A binder for this site on PduH, a protein from Rubrobacteraceae, has to cover exposed hydrocarbon while accommodating the charged groups and bare backbone around it. Burying greasy surface is generally favorable, but burying a polar group without a partner is costly.

The target sequence, possibly a single domain: MPAAGRRNVTPDEPERPAIHVALGNEADERLYGRVAVGAEEEGIPCRLVPEEGSDAVALAFSAAGSSRLGVGVGVASGRVAVHERHMPAGRPVVATEAGDRAEDACRQAGSNAARLVIGVPLWLLQER

The starting design, a 64-residue minibinder with two helices: MSPRLQELRRQYREAAEGLENVLRELAADPSDEEAREKREAYIRILEEILRQIMEAVEEERRRQ

Predicted starting complex, target first:
Amino acid sequence: MPAAGRRNVTPDEPERPAIHVALGNEADERLYGRVAVGAEEEGIPCRLVPEEGSDAVALAFSAAGSSRLGVGVGVASGRVAVHERHMPAGRPVVATEAGDRAEDACRQAGSNAARLVIGVPLWLLQER
Amino acid sequence: MSPRLQELRRQYREAAEGLENVLRELAADPSDEEAREKREAYIRILEEILRQIMEAVEEERRRQ
């Protein structure tokens, strides 16, 4: 058993902003990898966040809310959704019923998510 | 920074600020029917602007 309670704080490890990706039912690391490839081809990093559920839109919404870049991707039950922090929970920017084309849809979702990061003004993060 | 993308970013800012204002009105009075209609209108505007932003970024990349 690992030693319980032995957590070290890493003093100089900053949080890196990334698109958050949440995987639910019928989605796994392979599909996360396809999302990440799509986003990284546009120059934007992804991070897998722990979530559960069968609703890709809800997963994407939660992922967008936790991302400092304000963009999230959710994958579940044969659907892929891209969400942006200003859109309400039921209105993703993109939602695709991928079926057996899940890998291609995930790569496209990563590309679309990255393009939102690139295109939406940073002033939203600096609002005062 | 294409002129198209610059204009879309300006429109996004205006629509996002408009939505934020309407959400504050709804927080103060959730039964305000006019504010609910405005909220829906801003959401539709934001959805279209975001779609066009994705297209504009893709177009800029292809030109480079």
């Amino acid at each position: 058993m690992p030693a319980a309670g032995r957590r070290n704080v890493t003093p100089d490890e900053p949080e890196r902003p990334a698109i958050h990706v949440a995987l639910g039912n019928e989605a796994d690391e392979r599909l996360y990898g396809r999302v990440a490839v799509g986003a990284e081809e546009e120059g934007i990093p992804c991070r897998l966040v722990p979530e559960e559920g069968s609703d890709a839109v809800a997963l994407a919404f939660s992922a967008a809310g936790s991302s400092r870049l304000g963009v999230g991707v959710g994958v579940a039950s044969g659907r892929v959704a891209v969400h942006e922090r200003h859109m309400p929970a039921g209105r993703p920017v993109v939602a695709t019923e991928a079926g057996d084309r899940a890998e291609d849809a995930c790569r496209q979702a990563g590309s679309n998510a990255a393009r939102l990061v690139i295109g939406v003004p940073l002033w939203l993060l600096q609002e005062r | 920074m294409s002129p198209r993308l610059q204009e879309l970013r300006r429109q996004y800012r205006e629509a996002a600020e408009g939505l934020e204002n309407v959400l504050r009105e709804l927080a103060a009075d959730p039964s305000d029917e006019e504010a609910r209609e405005k909220r829906e209108a801003y959401i539709r505007i934001l959805e279209e602007i975001l779609r066009q932003i994705m297209e504009a970024v893709e177009e800029e990349r292809r030109r480079q």

All structures and outcomes here were computed rather than measured, with changes in binding reflecting how a model judged each predicted interface. Each candidate was made from, and compared with, the best design so far, called the template. Swaps always refer to binder residues.

## Candidate 1: positions 53 and 54

I53->L/M54->I left predicted binding essentially unchanged. On helix 2, L53 lay against target G119 as isoleucine had. I54 kept methionine's contacts with target N112 and L116 but traded V93 and V94 for R115, perhaps an even exchange. The starting design remained the template.

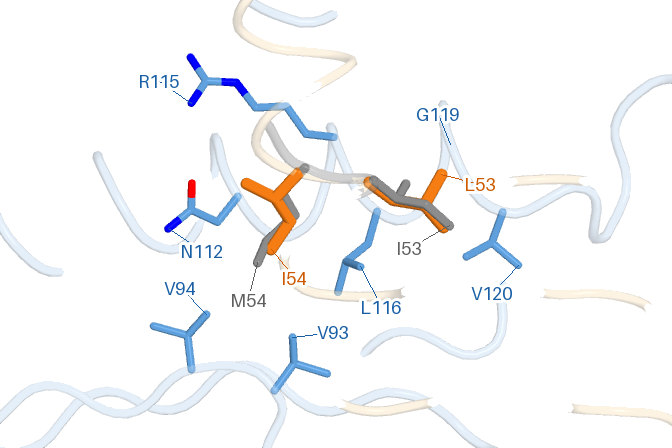
I53->L/M54->I near target V93, N112, R115, L116 and G119, with old side chains gray, new ones orange and target residues blue. Each close-up shows one of several predicted models, with close polar atoms joined by dashes; a bond that most other predictions lack is treated as absent in the text.

## Candidate 2: positions 20 and 47

With E20->H/E47->V, predicted binding fell sharply. E20, on helix 1, had only grazed target H86, while E47, on helix 2, had packed against M87 and formed a salt bridge with R91. The candidate could not be placed reliably, and neither swap could be blamed alone.

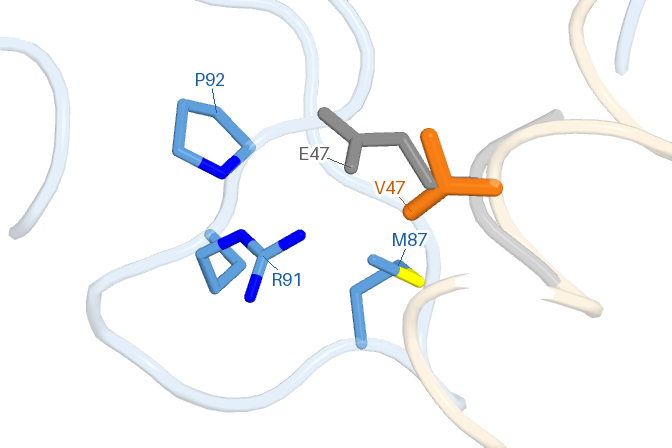
E47->V overlaid on the template's pose, beside target M87 and R91.

## Candidate 3: position 54

M54->V greatly reduced predicted binding. Valine gave up target V93 and V94 and touched N112, R115 and L116, just as isoleucine had. The contacts therefore did not explain the drop, though valine, a carbon smaller, may have filled the space less well.

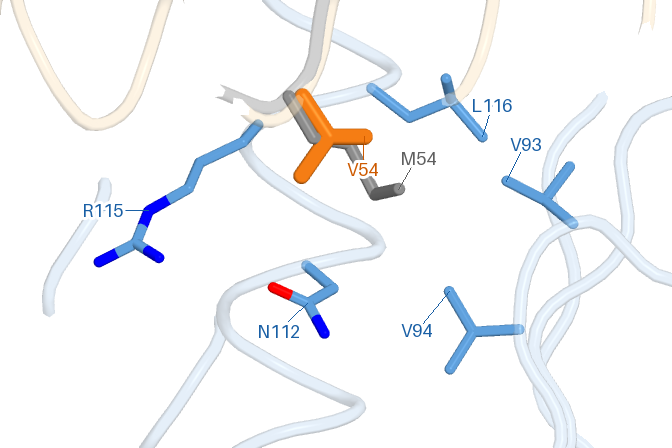
M54->V among target V93, V94, N112, R115 and L116.

## Candidate 4: positions 39 and 61

Predicted binding was much reduced by R39->K/R61->E, and no dependable pose emerged. R39 had hardly reached target P88, but R61, near the end of helix 2, had bridged to E42 and hydrogen-bonded to the E41 backbone. Placing an acid beside these glutamates was the likelier culprit, although it was not tested separately.

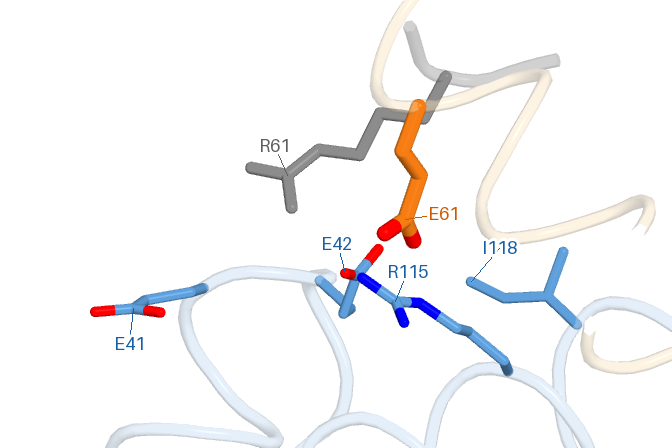
R61->E overlaid on the template's pose, near target E41 and E42.

## Candidate 5: position 19

L19->F brought a large loss of predicted binding. Both side chains merely brushed target H86 from helix 1, and binder E20 even gained a salt bridge with target R128. These contacts offered no explanation for the loss.

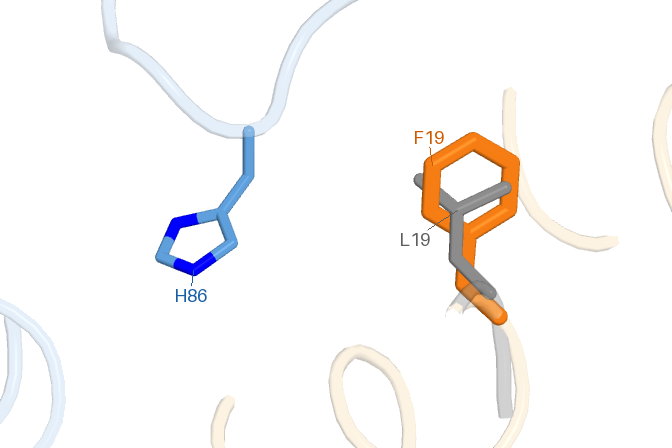
L19->F beside target H86.

## Candidate 6: position 23

L23->R improved predicted binding. Leucine had made no consistent target contact, whereas arginine reached from helix 1 to hydrogen-bond with the backbone of target H86. Its long hydrogen-bond donor suited an exposed loop carbonyl and may have seated the binder more closely: binder Y12, L19 and L46 gained packing against target E84, H86 and M87, respectively. This candidate became the template.

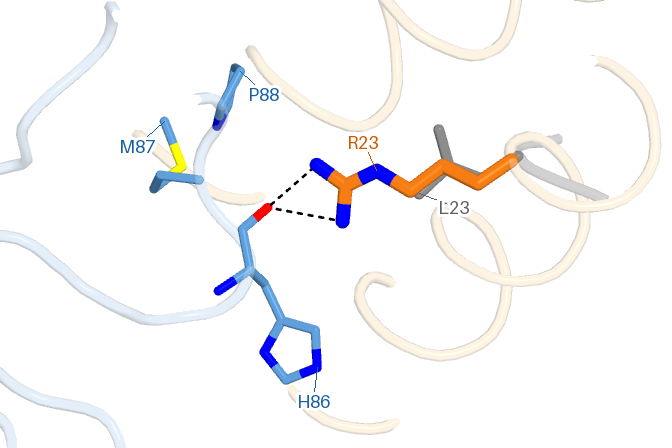
L23->R beside target H86, M87 and P88.

## Candidate 7: positions 57 and 58

After V57->Q/E58->W, predicted binding was far weaker. On helix 2, Q57 retained valine's contacts with target R115 and I118, but put a polar amide against hydrocarbon. W58 still touched R115 but could not form glutamate's salt bridge. Binder R9 also lost its hydrogen bond to the target G119 backbone. Either swap could have been responsible.

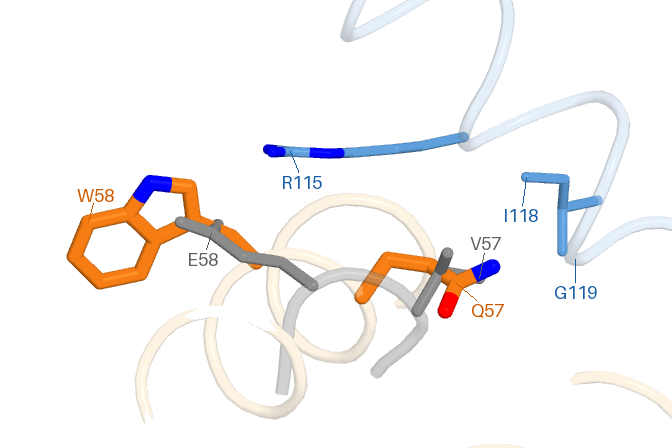
V57->Q/E58->W near target R115, I118 and G119.

## Candidate 8: positions 13 and 16

R13->Y/A16->G made no real difference to predicted binding. Position 13, on helix 1, stayed peripheral, skimming target P121 instead of L124. Removing the methyl at 16 loosened contact with target H86, and binder L46 lost its packing on M87. These losses were apparently minor or offset, and the template stood.

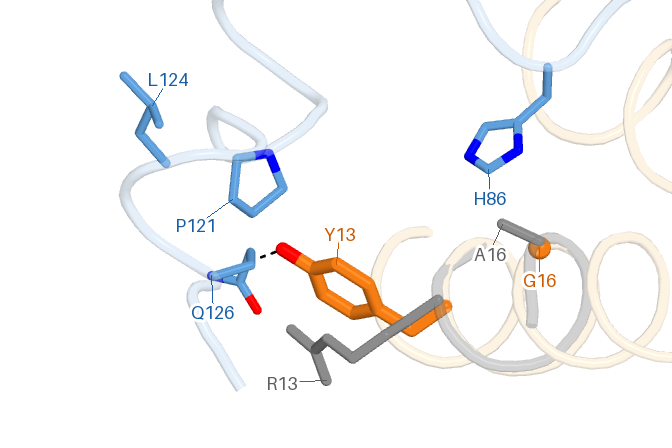
R13->Y/A16->G near target H86, P121 and L124.

## Candidate 9: position 47

Predicted binding improved with E47->F. Phenylalanine gave up the salt bridge to target R91, kept M87 and added V93, while binder Y12 gained packing on target P121. Covering these nonpolar side chains with a ring was probably worth more than an exposed ion pair. Valine, tried earlier in a pair, would have had less reach. F47 joined R23 in the template.

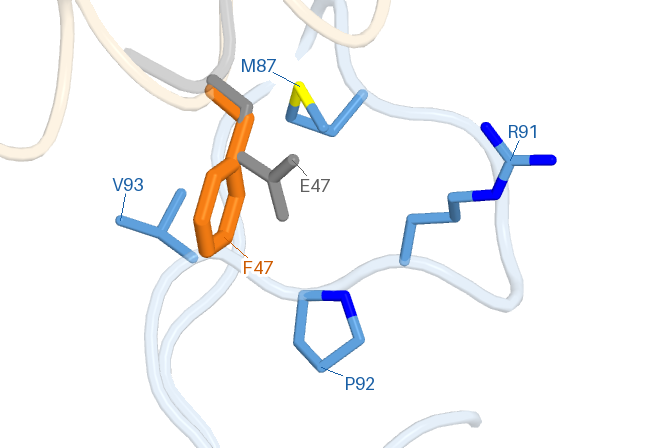
E47->F beside target M87, R91 and V93.

## Candidate 10: position 40

E40->Y cut predicted binding severely, leaving no trustworthy pose. E40, on helix 2, had formed a salt bridge with target R91, which neutral tyrosine could not replace. With E47 already gone, this acid may have been especially important for balancing that charge.

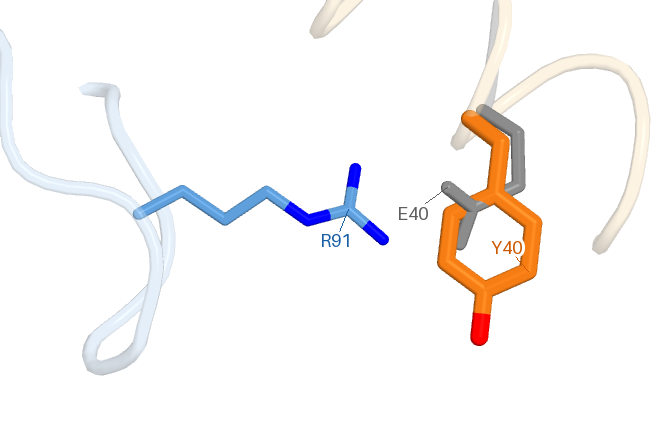
E40->Y overlaid on the template's pose, beside target R91.

## Candidate 11: positions 13 and 57

For R13->I/V57->W, the result was a steep fall in predicted binding. In the template, R13 rested on target P121 and V57 on R115 and I118. Tryptophan may have been too bulky for valine's place, but the uncertain pose and the second swap left that unresolved.

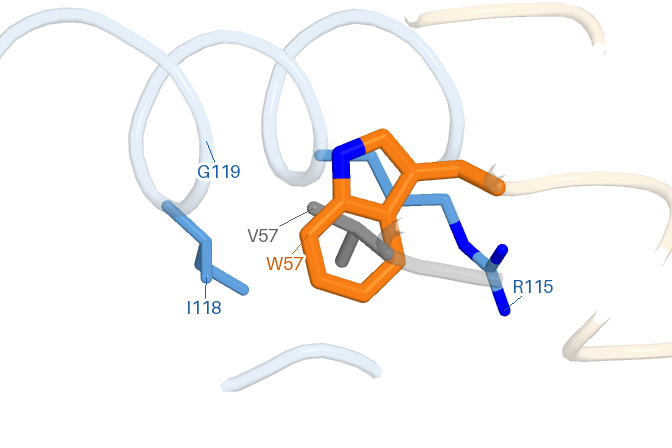
V57->W near target R115, I118 and G119.

## Candidate 12: positions 43 and 54

I43->V/M54->I raised predicted binding. The smaller V43, on helix 2, kept target P88 and released R91. I54 again exchanged target V93 and V94 for R115 while holding N112 and L116, and binder E20 gained a hydrogen bond to target H86. The helices may have settled more comfortably, but neither swap was isolated, and I54 had earlier been part of a neutral pair. Both entered the template.

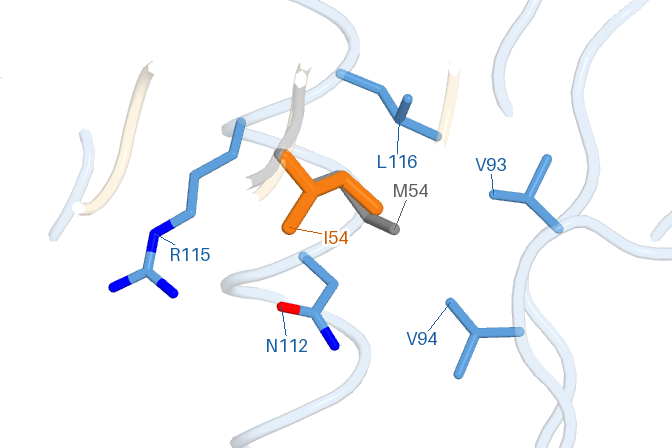
M54->I among target V93, V94, N112, R115 and L116.

## Candidate 13: positions 50 and 51

L50->F/R51->I reduced predicted binding drastically, and the model found no convincing placement. L50 had sat mid-interface on helix 2, among target E84, M87, V93 and L116, where a ring might not fit. R51 had packed on V93 and hydrogen-bonded to its backbone, a bond that isoleucine's side chain cannot make. Either change could account for the result.

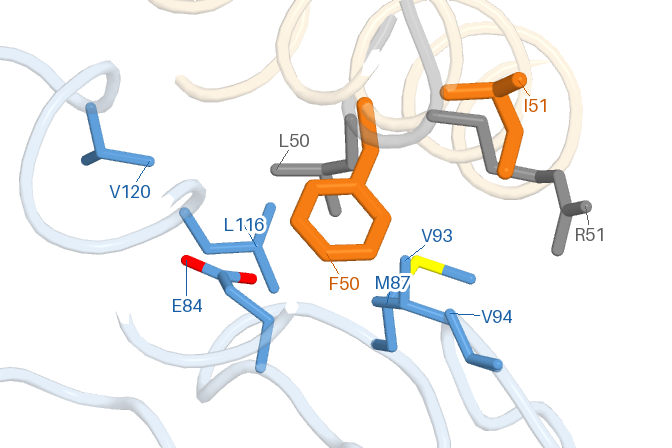
L50->F/R51->I overlaid on the template's pose, near target E84, M87, V93 and L116.

## Candidate 14: positions 20 and 54

Predicted binding dropped steeply with E20->Q/I54->L, and the binder shifted. Q20 lost the hydrogen bond to target H86 and only brushed E42. L54 left target N112, R115 and L116 without finding a steady partner. Binder Y12 lost packing on target E84 and P121, as did A16 on H86. Conservative-looking swaps had together disturbed both helices' contacts.

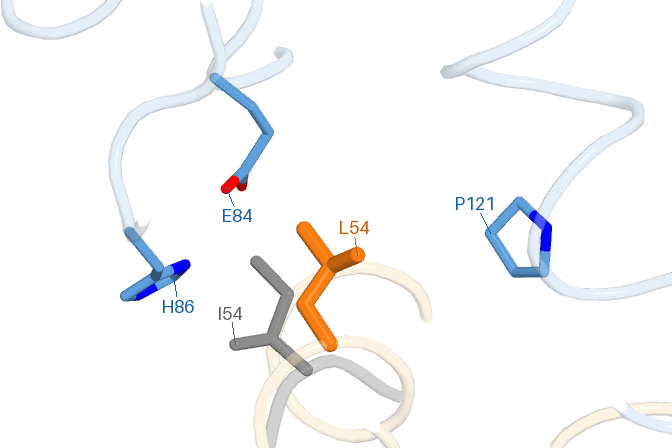
I54->L with the old binder overlaid on the new pose, showing target E84, H86 and P121.

## Candidate 15: position 57

V57->M reduced predicted binding. Methionine touched target R115 and I118 as valine had, but binder I54 lost its contact with R115. A longer side chain may have crowded this spot, consistent with the losses in the pairs containing glutamine or tryptophan here.

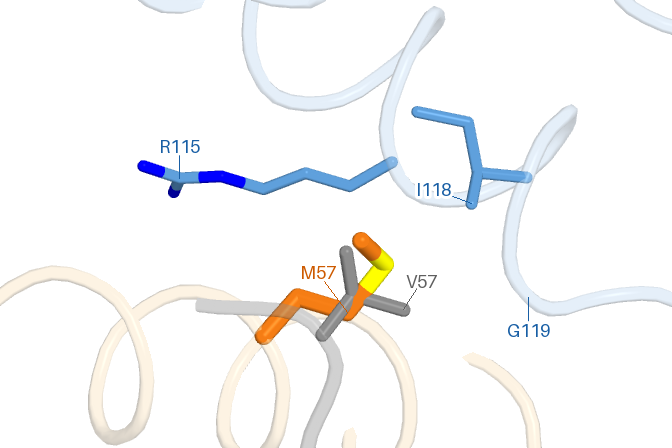
V57->M near target R115, I118 and G119.

## Candidate 16: position 46

With L46->A, predicted binding declined. Leucine, on helix 2, had covered target H86 and M87, whereas alanine scarcely reached M87. Binder E20 and R23 lost their hydrogen bonds to target H86, and Y12 its packing on P121, suggesting that leucine had supported the surrounding contacts.

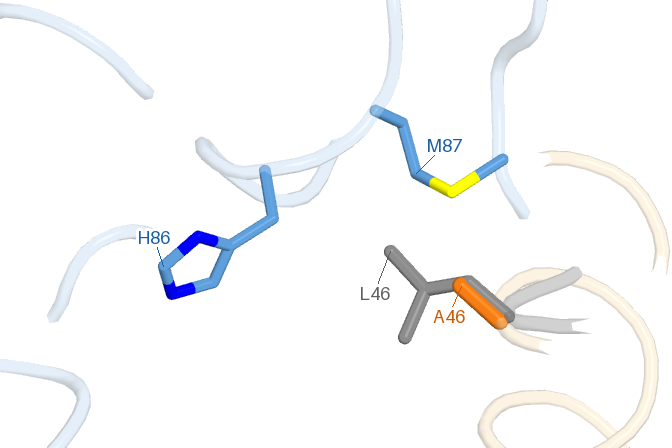
L46->A beside target H86 and M87.

## Candidate 17: position 53

I53->T left predicted binding about the same. Threonine still lay against target G119, although binder R61 lost its packing on target E42. Together with the earlier leucine, this suggested a fairly tolerant position. The template kept I53.

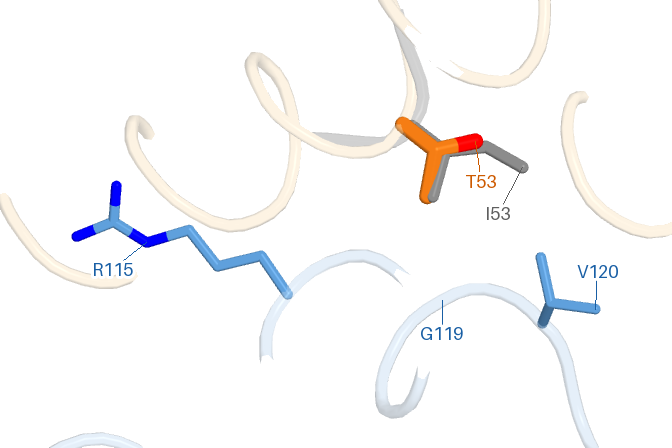
I53->T near target R115, G119 and V120.

## Candidate 18: positions 9 and 54

R9->F/I54->D lowered predicted binding greatly and gave no credible pose. From helix 1, R9 had hydrogen-bonded to the backbone of target I118 and G119 and packed on G119 and P121. Phenylalanine could not supply those bonds, while aspartate put a charge where I54 had covered target N112, R115 and L116. Both were plausible causes.

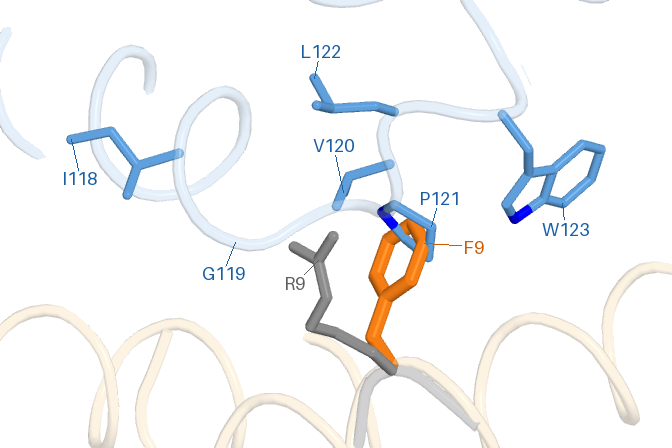
R9->F overlaid on the template's pose, near target I118, G119 and P121.

## The final design

The best design was candidate 12, carrying L23->R/I43->V/E47->F/M54->I. Its interface was modelled confidently, and its predicted binding was greatly improved over the start.

Its sequence: MSPRLQELRRQYREAAEGLENVRRELAADPSDEEAREKREAYVRILFEILRQIIEAVEEERRRQ

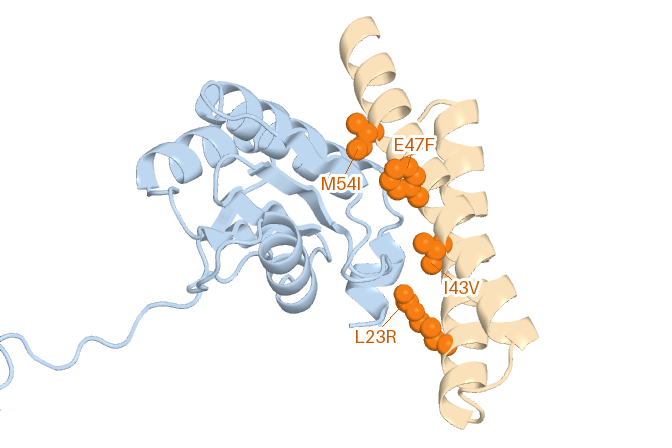
The final complex, with the target pale blue, the binder pale orange and side chains that differ from the start as orange spheres.

On helix 2, the predictions favored a fitted nonpolar face: leucine at 46 against target H86 and M87, phenylalanine at 47 over M87 and V93, leucine at 50 in the center, isoleucine or methionine at 54 against L116, and compact valine at 57 by I118. Valine at 43 was favored only alongside I54, and position 53 was forgiving.

Around that face, the favored design supplied polar partners. Binder R9, R23 and R51 bonded to target backbone, Y12 to target E84 and H86, and E20 to H86, while E58 and R61 complemented target R115 and E42. Of these, only R23 was tested alone. The predictions argued against replacing the acid at 40 with tyrosine, shrinking 46 or 54, and enlarging 19 or 57. Less directly, they discouraged an acid at 61 and the loss of backbone-binding arginines.